Scientist: The target is micrococcal nuclease from Desulfuromonadales, and the binder is a 75-residue minibinder.
Target sequence: MRSLLHLWLALLLLATPAAAATYGKVTWIYDGDTLKVAGVGKVRLLGIDAPEHEDSDRDRFYRRWGIAPARLRRIATENLRFQIRTVKGKIVTLRFDREMRDRYGRTLAYVFLPDGRMLNRVLLQKGYASVFRRFEFARKQEFLRLEQNARQRGVGLWARP
Starting binder sequence: DDDDEELEAISELLDEFAKKPSKKLLRQLMRRIRRLISGDNLDKITDFMMEKLDDKAFVTVFKEMDKLIDEFDEQ

Co-folded model of the target and the binder:
């Protein structure tokens, strides 16, 4: 027990230089919640889910909120174009939570823009994504509040008919 | 310079695709884009697409580009 504690402290001190490997250029945007970062590979935006252009398991969730499929497809395109304009080509900082990879091998991260804003948060604020409720993560309560605020403002996914 | 000529050809094909989408034009586009699959060129191609294509045409070309990017990642 005591030996493991000393090893843990030594590993913590040695891990500081590894934080520099958490920076990279966004080289591609696959969809509203998946992007590619140079030196990292595919990055999944932690804690959020964006609508897709095709049928997906998440369509049922949105239908329970009264969101028509046509809106899901429109928001998927708006989110994609937004990220191409504002995120593609930028150097971002990745921050991690409990799990660093999903079951598909993608890096799970909070993605920070050069201006310091978190992309995950920005997409929720714009109504371009919903909270991925099935996954546990430290910022879940904050993200649920952001989603609720976007819904109350009637933006993006939450716009009235 | 050679990249500039190819980028112009892609830009012209995107104009044609915007006017009259077809599988033939899409194949021509993807063959040319494959030859320029690098960071700076991809940015310029994506900017052309954002400027020239409506949402339906944009998604069509972009989803084909996803396949090229995935191939490149597998190297």
């Amino acid at each position: 027990m005591r030996s493991l504690l000393h090893l843990w402290l030594a590993l913590l001190l040695l891990a500081t230089p590894a934080a520099a490997a958490t920076y990279g250029k966004v080289t591609w945007i696959y969809d509203g919640d998946t992007l590619k970062v140079a030196g990292v590979g595919k990055v999944r935006l932690l804690g959020i889910d964006a609508p897709e252009h095709e049928d997906s398991d998440r369509d049922r969730f949105y239908r329970r909120w009264g969101i028509a499929p046509a809106r899901l497809r429109r928001i998927a395109t708006e989110n994609l174009r937004f990220q191409i304009r504002t995120v593609k080509g930028k150097i971002v900082t990745l921050r991690f939570d409990r799990e660093m990879r999903d079951r598909y091998g993608r890096t799970l991260a909070y993605v920070f823009l050069p201006d310091g804003r978190m992309l995950n948060r920005v997409l929720l604020q714009k109504g371009y994504a919903s909270v991925f409720r099935r996954f546990e993560f430290a910022r879940k309560q904050e993200f649920l509040r952001l989603e609720q605020n976007a819904r109350q403002r009637g933006v993006g996914l939450w716009a009235r008919p | 310079d050679d990249d500039d000529e190819e980028l112009e050809a892609i830009s012209e094909l995107l104009d044609e695709f915007a006017k009259k989408p077809s599988k033939k034009l899409l194949r021509q586009l993807m063959r040319r884009i494959r030859r320029l699959i690098s960071g700076d060129n991809l940015d310029k191609i994506t900017d052309f697409m954002m400027e020239k294509l409506d949402d339906k045409a944009f998604v069509t070309v972009f989803k084909e580009m996803d396949k090229l990017i995935d191939e490149f990642d597998e190297q």
Everything said here about structure and binding is computed; no laboratory measurement stands behind it. The first trial changes helix 4 of the binder: phenylalanine 58 to methionine. Does it damage binding to the target?

Colleague: It does; binding is predicted to suffer badly, so the starting design remains the best design so far. Phe58 packs against Leu80, Arg81 and Ile84 of the target. With Met58 the model no longer settles on a dependable placement, so there are no new contacts to read. Methionine is also greasy, so the likely loss is the flat aromatic ring.

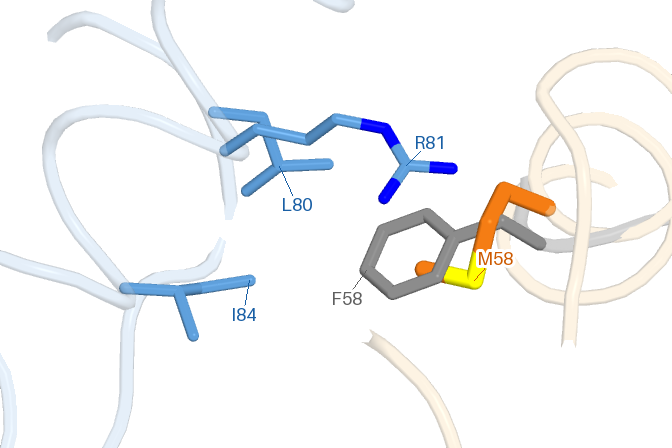
Phenylalanine 58 to methionine, old side chain gray and new one orange, laid onto the earlier design's pose beside the target's Leu80, Arg81 and Ile84 in blue. Each close-up shows one of several predicted models, with close polar atoms joined by dashes; the text follows the consensus of the predictions, so the two can differ.

Scientist: Same position, still on the starting design: phenylalanine 58 to lysine. What does that do to affinity for the target?

Colleague: Lowers it, by a large margin in the predictions, and the best design so far is unchanged. The ring's packing on Leu80, Arg81 and Ile84 has no trustworthy replacement, because the complex is not placed with confidence. Lysine probably fails because it brings a positive charge to a greasy patch that already includes the target's own positive Arg81.

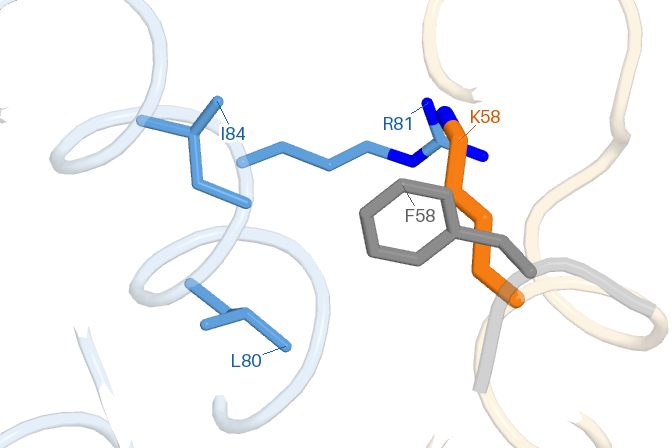
Phenylalanine 58 to lysine, laid onto the earlier design's pose, with the target's Leu80, Arg81 and Ile84.

Scientist: What about keeping the ring? Would ordering phenylalanine 58 to tyrosine give me a better binder than the starting design?

Colleague: No, a much worse binder, as predicted, so the starting design still leads. Tyrosine differs from phenylalanine by a single hydroxyl, yet the model again loses its confident placement against Leu80, Arg81 and Ile84. An aromatic ring alone is evidently not enough; the added polar group may be poorly tolerated where the plain ring was packed.

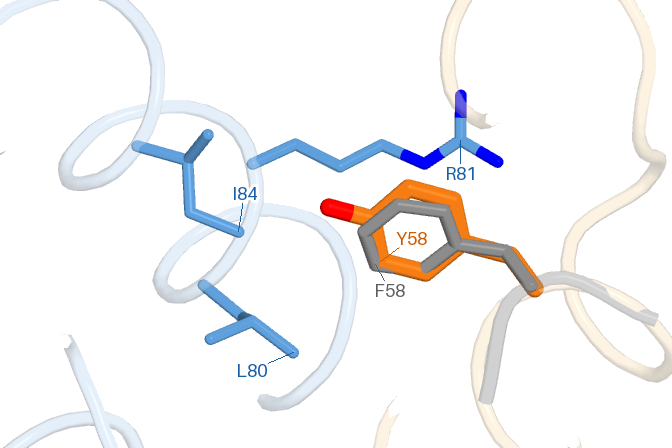
Phenylalanine 58 to tyrosine, with the target's Leu80, Arg81 and Ile84.

Scientist: Near the start of the same helix, the next trial is aspartate 55 to threonine. Does it weaken binding?

Colleague: Yes, it does, and heavily by prediction; the starting design stays in front. Asp55 packs on the target's Thr77 and forms a salt bridge with Arg81. Thr55 keeps the Thr77 contact but, being uncharged, cannot keep the salt bridge. Phe58 also loses its contact with Arg81. The missing negative charge is the likeliest reason for the drop.

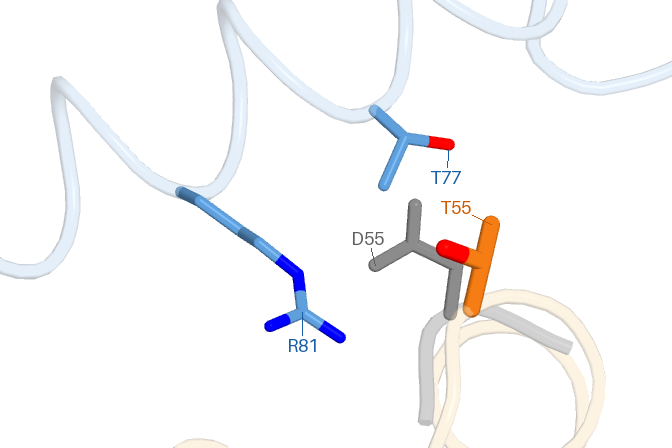
Aspartate 55 to threonine, with the target's Thr77 and Arg81.

Scientist: Now helix 3, again from the starting design: methionine 50 to leucine. Is it affinity-enhancing, affinity-reducing or affinity-neutral?

Colleague: Affinity-reducing, according to the predictions, though less drastically than the trials before it. The starting design is kept. Met50 packs on the target's Arg81, Ile84 and Arg85, and Leu50 touches the same three residues. The contacts therefore don't explain the result. Leucine is branched and less flexible than methionine, so a poorer fit is possible, but that is only a guess.

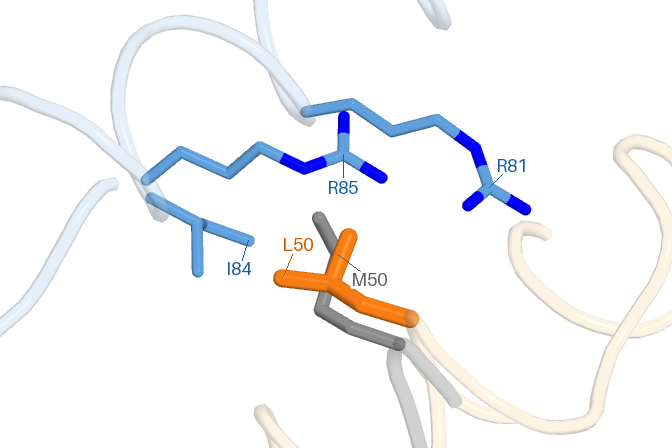
Methionine 50 to leucine, with the target's Arg81, Ile84 and Arg85.

Scientist: At the start of helix 3, take aspartate 43 to asparagine. Is that variant a stronger binder than the best design so far, or a weaker one?

Colleague: A weaker one, and the predicted loss is large, so nothing is carried forward. Asp43 makes a salt bridge with the target's Lys88. Asparagine is almost the same size but neutral, and with it the modelled complex has no reliable arrangement. Since size hardly changes, the missing charge is the natural suspect.

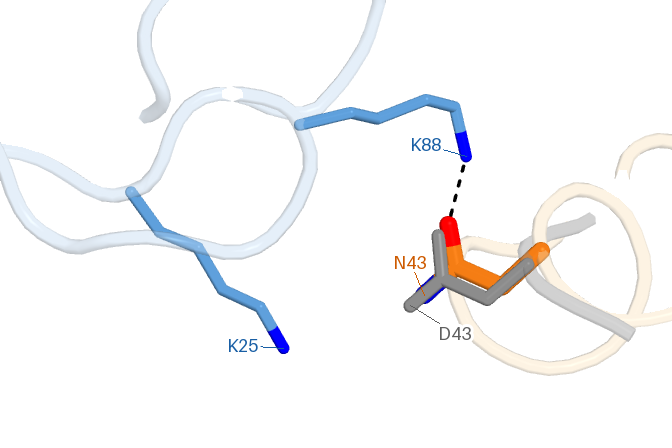
Aspartate 43 to asparagine, with the target's Lys25 and Lys88.

Scientist: And a greasy residue there? Assess whether aspartate 43 to leucine, made on the starting design, damages binding.

Colleague: It does; binding is predicted to be worse, if not as severely as with asparagine. The starting design holds its place. Leu43 still packs on the target's Lys88, and its backbone hydrogen-bonds to that residue, but the salt bridge from position 43 is gone. Neighbors partly fill in: the binder's Asp47 pairs with Lys88 and its Asp40 with the target's Lys25, while Thr46 packs on Lys88. Against that, Phe62 loses Ile84 and Asp70 loses its hydrogen bond to Tyr30. The borrowed charges may soften the damage without repairing it.

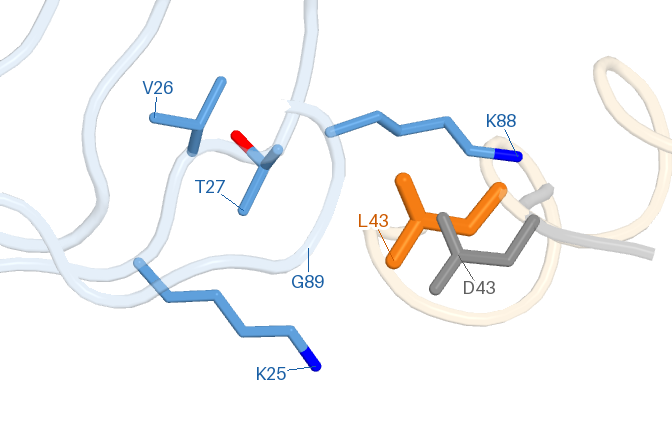
Aspartate 43 to leucine, with the target's Lys25, Val26, Thr27, Lys88 and Gly89.

Scientist: Back to helix 4, further along, still on the starting design: aspartate 66 to serine. What does it do to affinity for the target?

Colleague: Raises it, in the predictions, so this variant becomes the best design so far. Asp66 hydrogen-bonds to the target's Trp28. Ser66 keeps that bond and also packs on Tyr30. Asp66 had no positively charged partner among its contacts, so a small, neutral side chain that can still hydrogen-bond probably suits these two aromatic residues better.

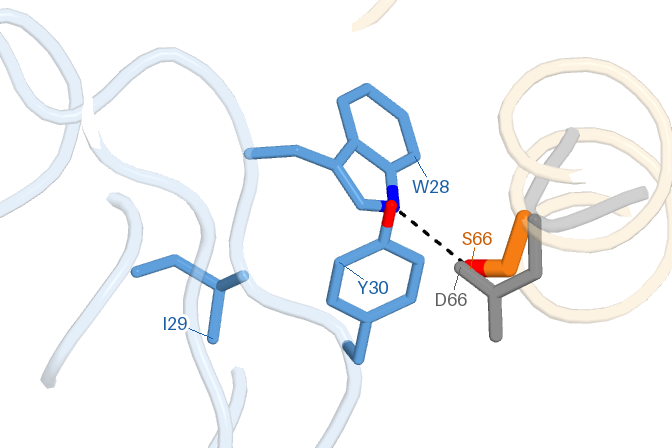
Aspartate 66 to serine, with the target's Trp28, Ile29 and Tyr30.

Scientist: So Ser66 is now in place. On that design, would ordering phenylalanine 58 to glutamine give me a better binder?

Colleague: No, a far worse binder is expected, and the Ser66 design stays the best so far. Gln58 does form a hydrogen bond to the target's Arg81, but the packing on Leu80 and Ile84 disappears. Asp55 gains packing on Arg81, while other contacts go: Thr46 on Ile84, the backbone hydrogen bond from Leu53 to Arg81, and Lys63 on His53. One polar contact seems a poor exchange for a buried greasy ring.

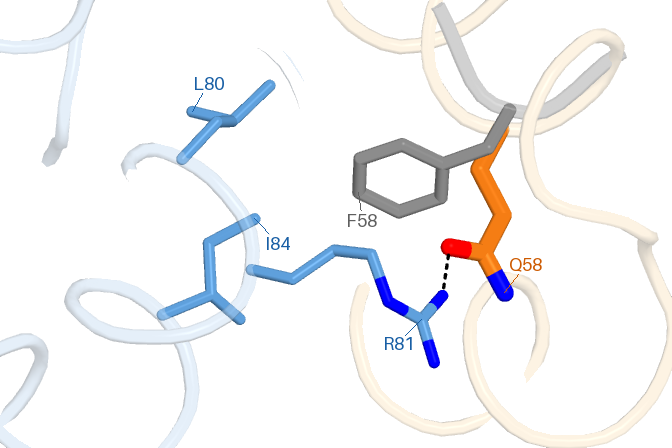
Phenylalanine 58 to glutamine, with the target's Leu80, Arg81 and Ile84.

Scientist: One turn before Ser66 there is another phenylalanine. On the Ser66 design, does phenylalanine 62 to histidine weaken binding?

Colleague: No, it strengthens it, by prediction, so the best design so far now carries both His62 and Ser66. Phe62 packs on the target's Trp28, Ile29, Leu80 and Ile84. His62 stays against Trp28 and Leu80, adds Tyr30, and its side chain hydrogen-bonds to the backbone of Ile29. It gives up Ile84. Elsewhere, Leu42 now packs on Trp28 and the backbone of Met50 hydrogen-bonds to Arg81, while Lys63 loses His53. The plausible gain is a ring that can pack and hydrogen-bond at once.

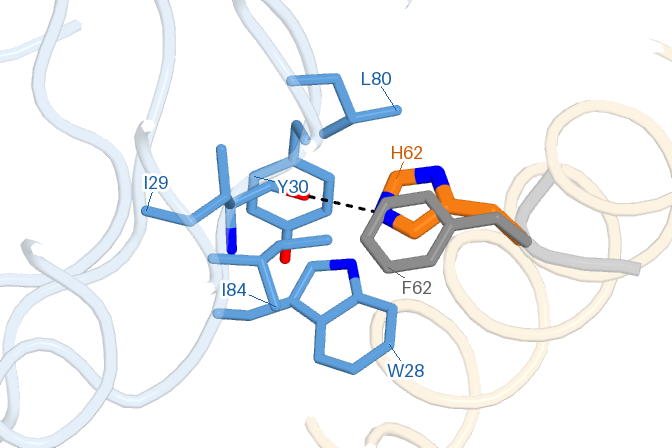
Phenylalanine 62 to histidine, with the target's Trp28, Ile29, Tyr30, Leu80 and Ile84.

Scientist: With both of those in place, the next trial is in the loop before helix 3: glycine 39 to aspartate. Enhancing, reducing or neutral?

Colleague: Affinity-neutral, as modelled, so the best design so far is left as it was. Gly39 has no lasting contact with the target; Asp39 packs on Thr27. At the same time Leu42 loses Trp28 and the backbone of Met50 loses its hydrogen bond to Arg81. The gain and the losses may roughly cancel.

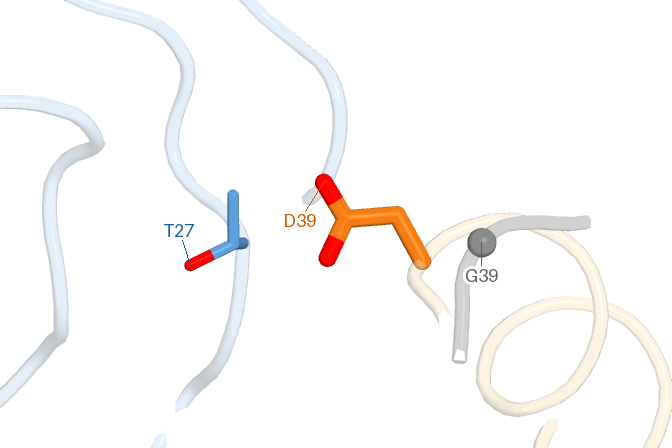
Glycine 39 to aspartate, with the target's Thr27.

Scientist: Next, near the far end of helix 4: glutamate 74 to asparagine. Is it a stronger binder than the best design so far, or a weaker one?

Colleague: Neither; it is predicted to bind equivalently, and the best design doesn't change. Neither Glu74 nor Asn74 keeps a steady contact with the target, so removing this charge probably costs little. Thr46 does lose its packing on Ile84, with no visible penalty.

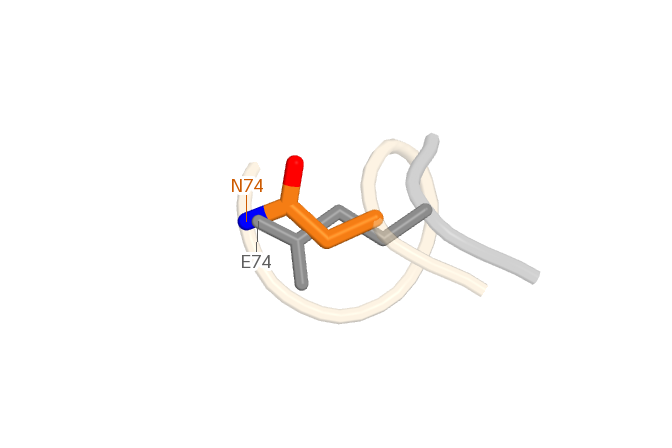
Glutamate 74 to asparagine, with no target residue close enough to be drawn.

Scientist: In helix 1, assess whether aspartate 4 to glutamate damages binding.

Colleague: It doesn't; predicted binding is stable, and the best design so far stands. The side chain grows slightly and keeps its negative charge, and neither version holds a contact with the target. Thr46 again loses Ile84, again without a clear effect.

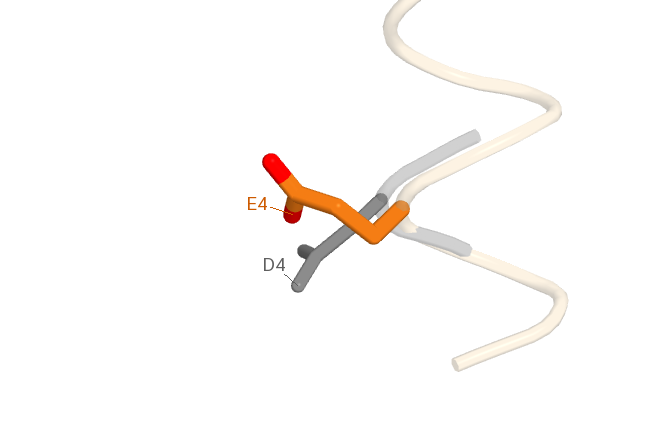
Aspartate 4 to glutamate, with no target residue close enough to be drawn.

Scientist: At the very first residue, what does aspartate 1 to serine do to affinity for the target?

Colleague: Leaves it unchanged, by prediction, so there is nothing to carry forward. This loop residue has no steady contact before or after, and no other contact shifts. A charge lost this far from the interface would be expected to matter little.

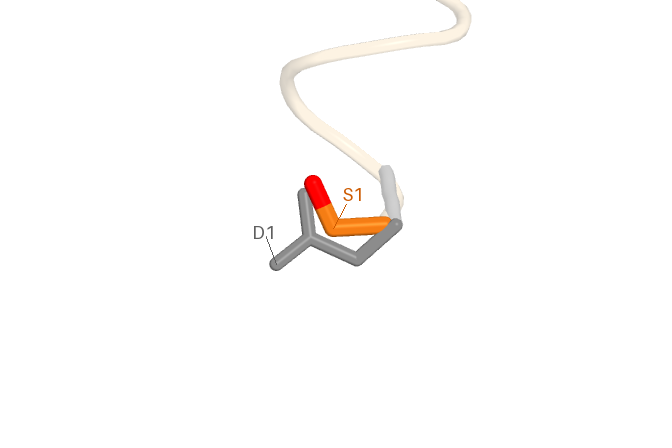
Aspartate 1 to serine, with no target residue close enough to be drawn.

Scientist: In helix 2, would ordering lysine 24 to serine give me a better binder than the best design so far?

Colleague: No, an equivalent binder, as far as the predictions tell, and the best design is kept. Position 24 has no lasting contact with the target as lysine or as serine. Thr46 loses Ile84 here too, so that contact looks dispensable on its own.

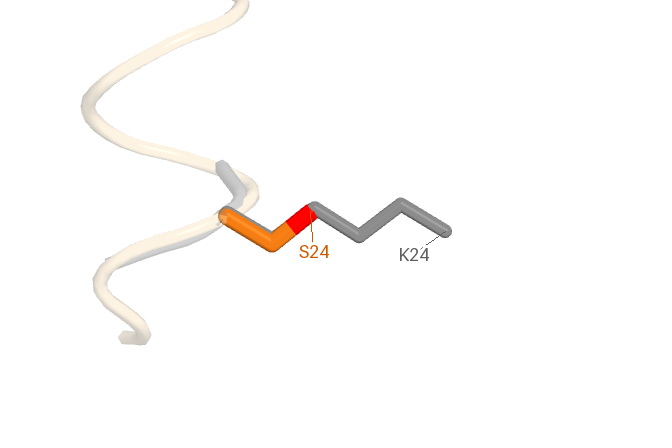
Lysine 24 to serine, with no target residue close enough to be drawn.

Scientist: Now one of the carried-forward residues itself: serine 66 to glycine. Does it weaken binding?

Colleague: Yes, it does, in the predictions, so Ser66 stays. Ser66 hydrogen-bonds to Trp28 and packs on Tyr30; Gly66, with no side chain, leaves only a faint brush against either. Leu42 also loses Trp28, and the backbone of Met50 its bond to Arg81. Those same two losses came with Asp39 at no net cost, so the missing serine side chain is the likelier cause.

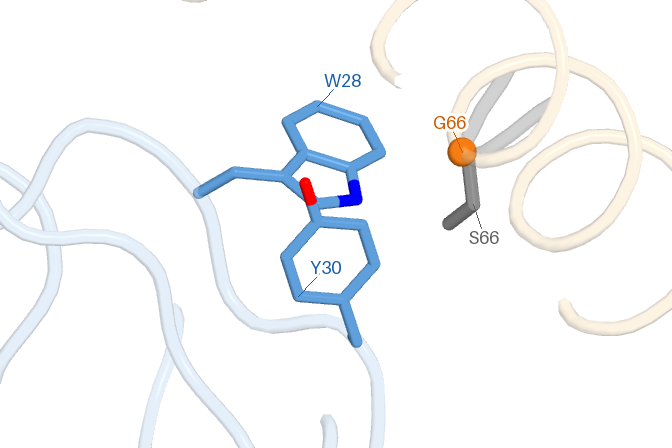
Serine 66 to glycine, with the target's Trp28 and Tyr30.

Scientist: Which design is the overall best, then?

Colleague: The one with His62 and Ser66, predicted to be far better than the starting design. Each substitution improved the prediction in its own trial.
Final binder sequence: DDDDEELEAISELLDEFAKKPSKKLLRQLMRRIRRLISGDNLDKITDFMMEKLDDKAFVTVHKEMSKLIDEFDEQ

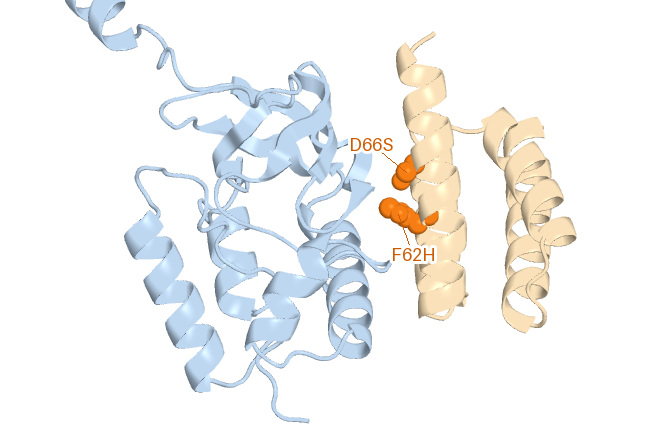
The whole final complex, target pale blue and binder pale orange, with the side chains that differ from the start as orange spheres.

Scientist: What does this target want from a binder?

Colleague: The predictions favor a greasy center ringed by well-placed charges and hydrogen bonds. At position 58, keep phenylalanine against Leu80, Arg81 and Ile84: methionine, lysine, tyrosine and glutamine all fall far behind. Keep aspartate at 55 for Arg81 and at 43 for Lys88, since neutral replacements lose ground at both. Methionine is favored over leucine at 50, for reasons the contacts don't show.

Beside Trp28 and Tyr30, the predictions favor side chains that touch the aromatics and also hydrogen-bond: histidine over phenylalanine at 62, and serine over aspartate or glycine at 66. Avoid an unpaired charge or an empty space at 66. Asp70 and Asp73 also pair with the target's Lys42 and Lys36, but no trial tests them. Positions 1, 4, 24 and 74, away from the interface, tolerate the changes tried, as does 39 at its edge, so they offer freedom rather than affinity.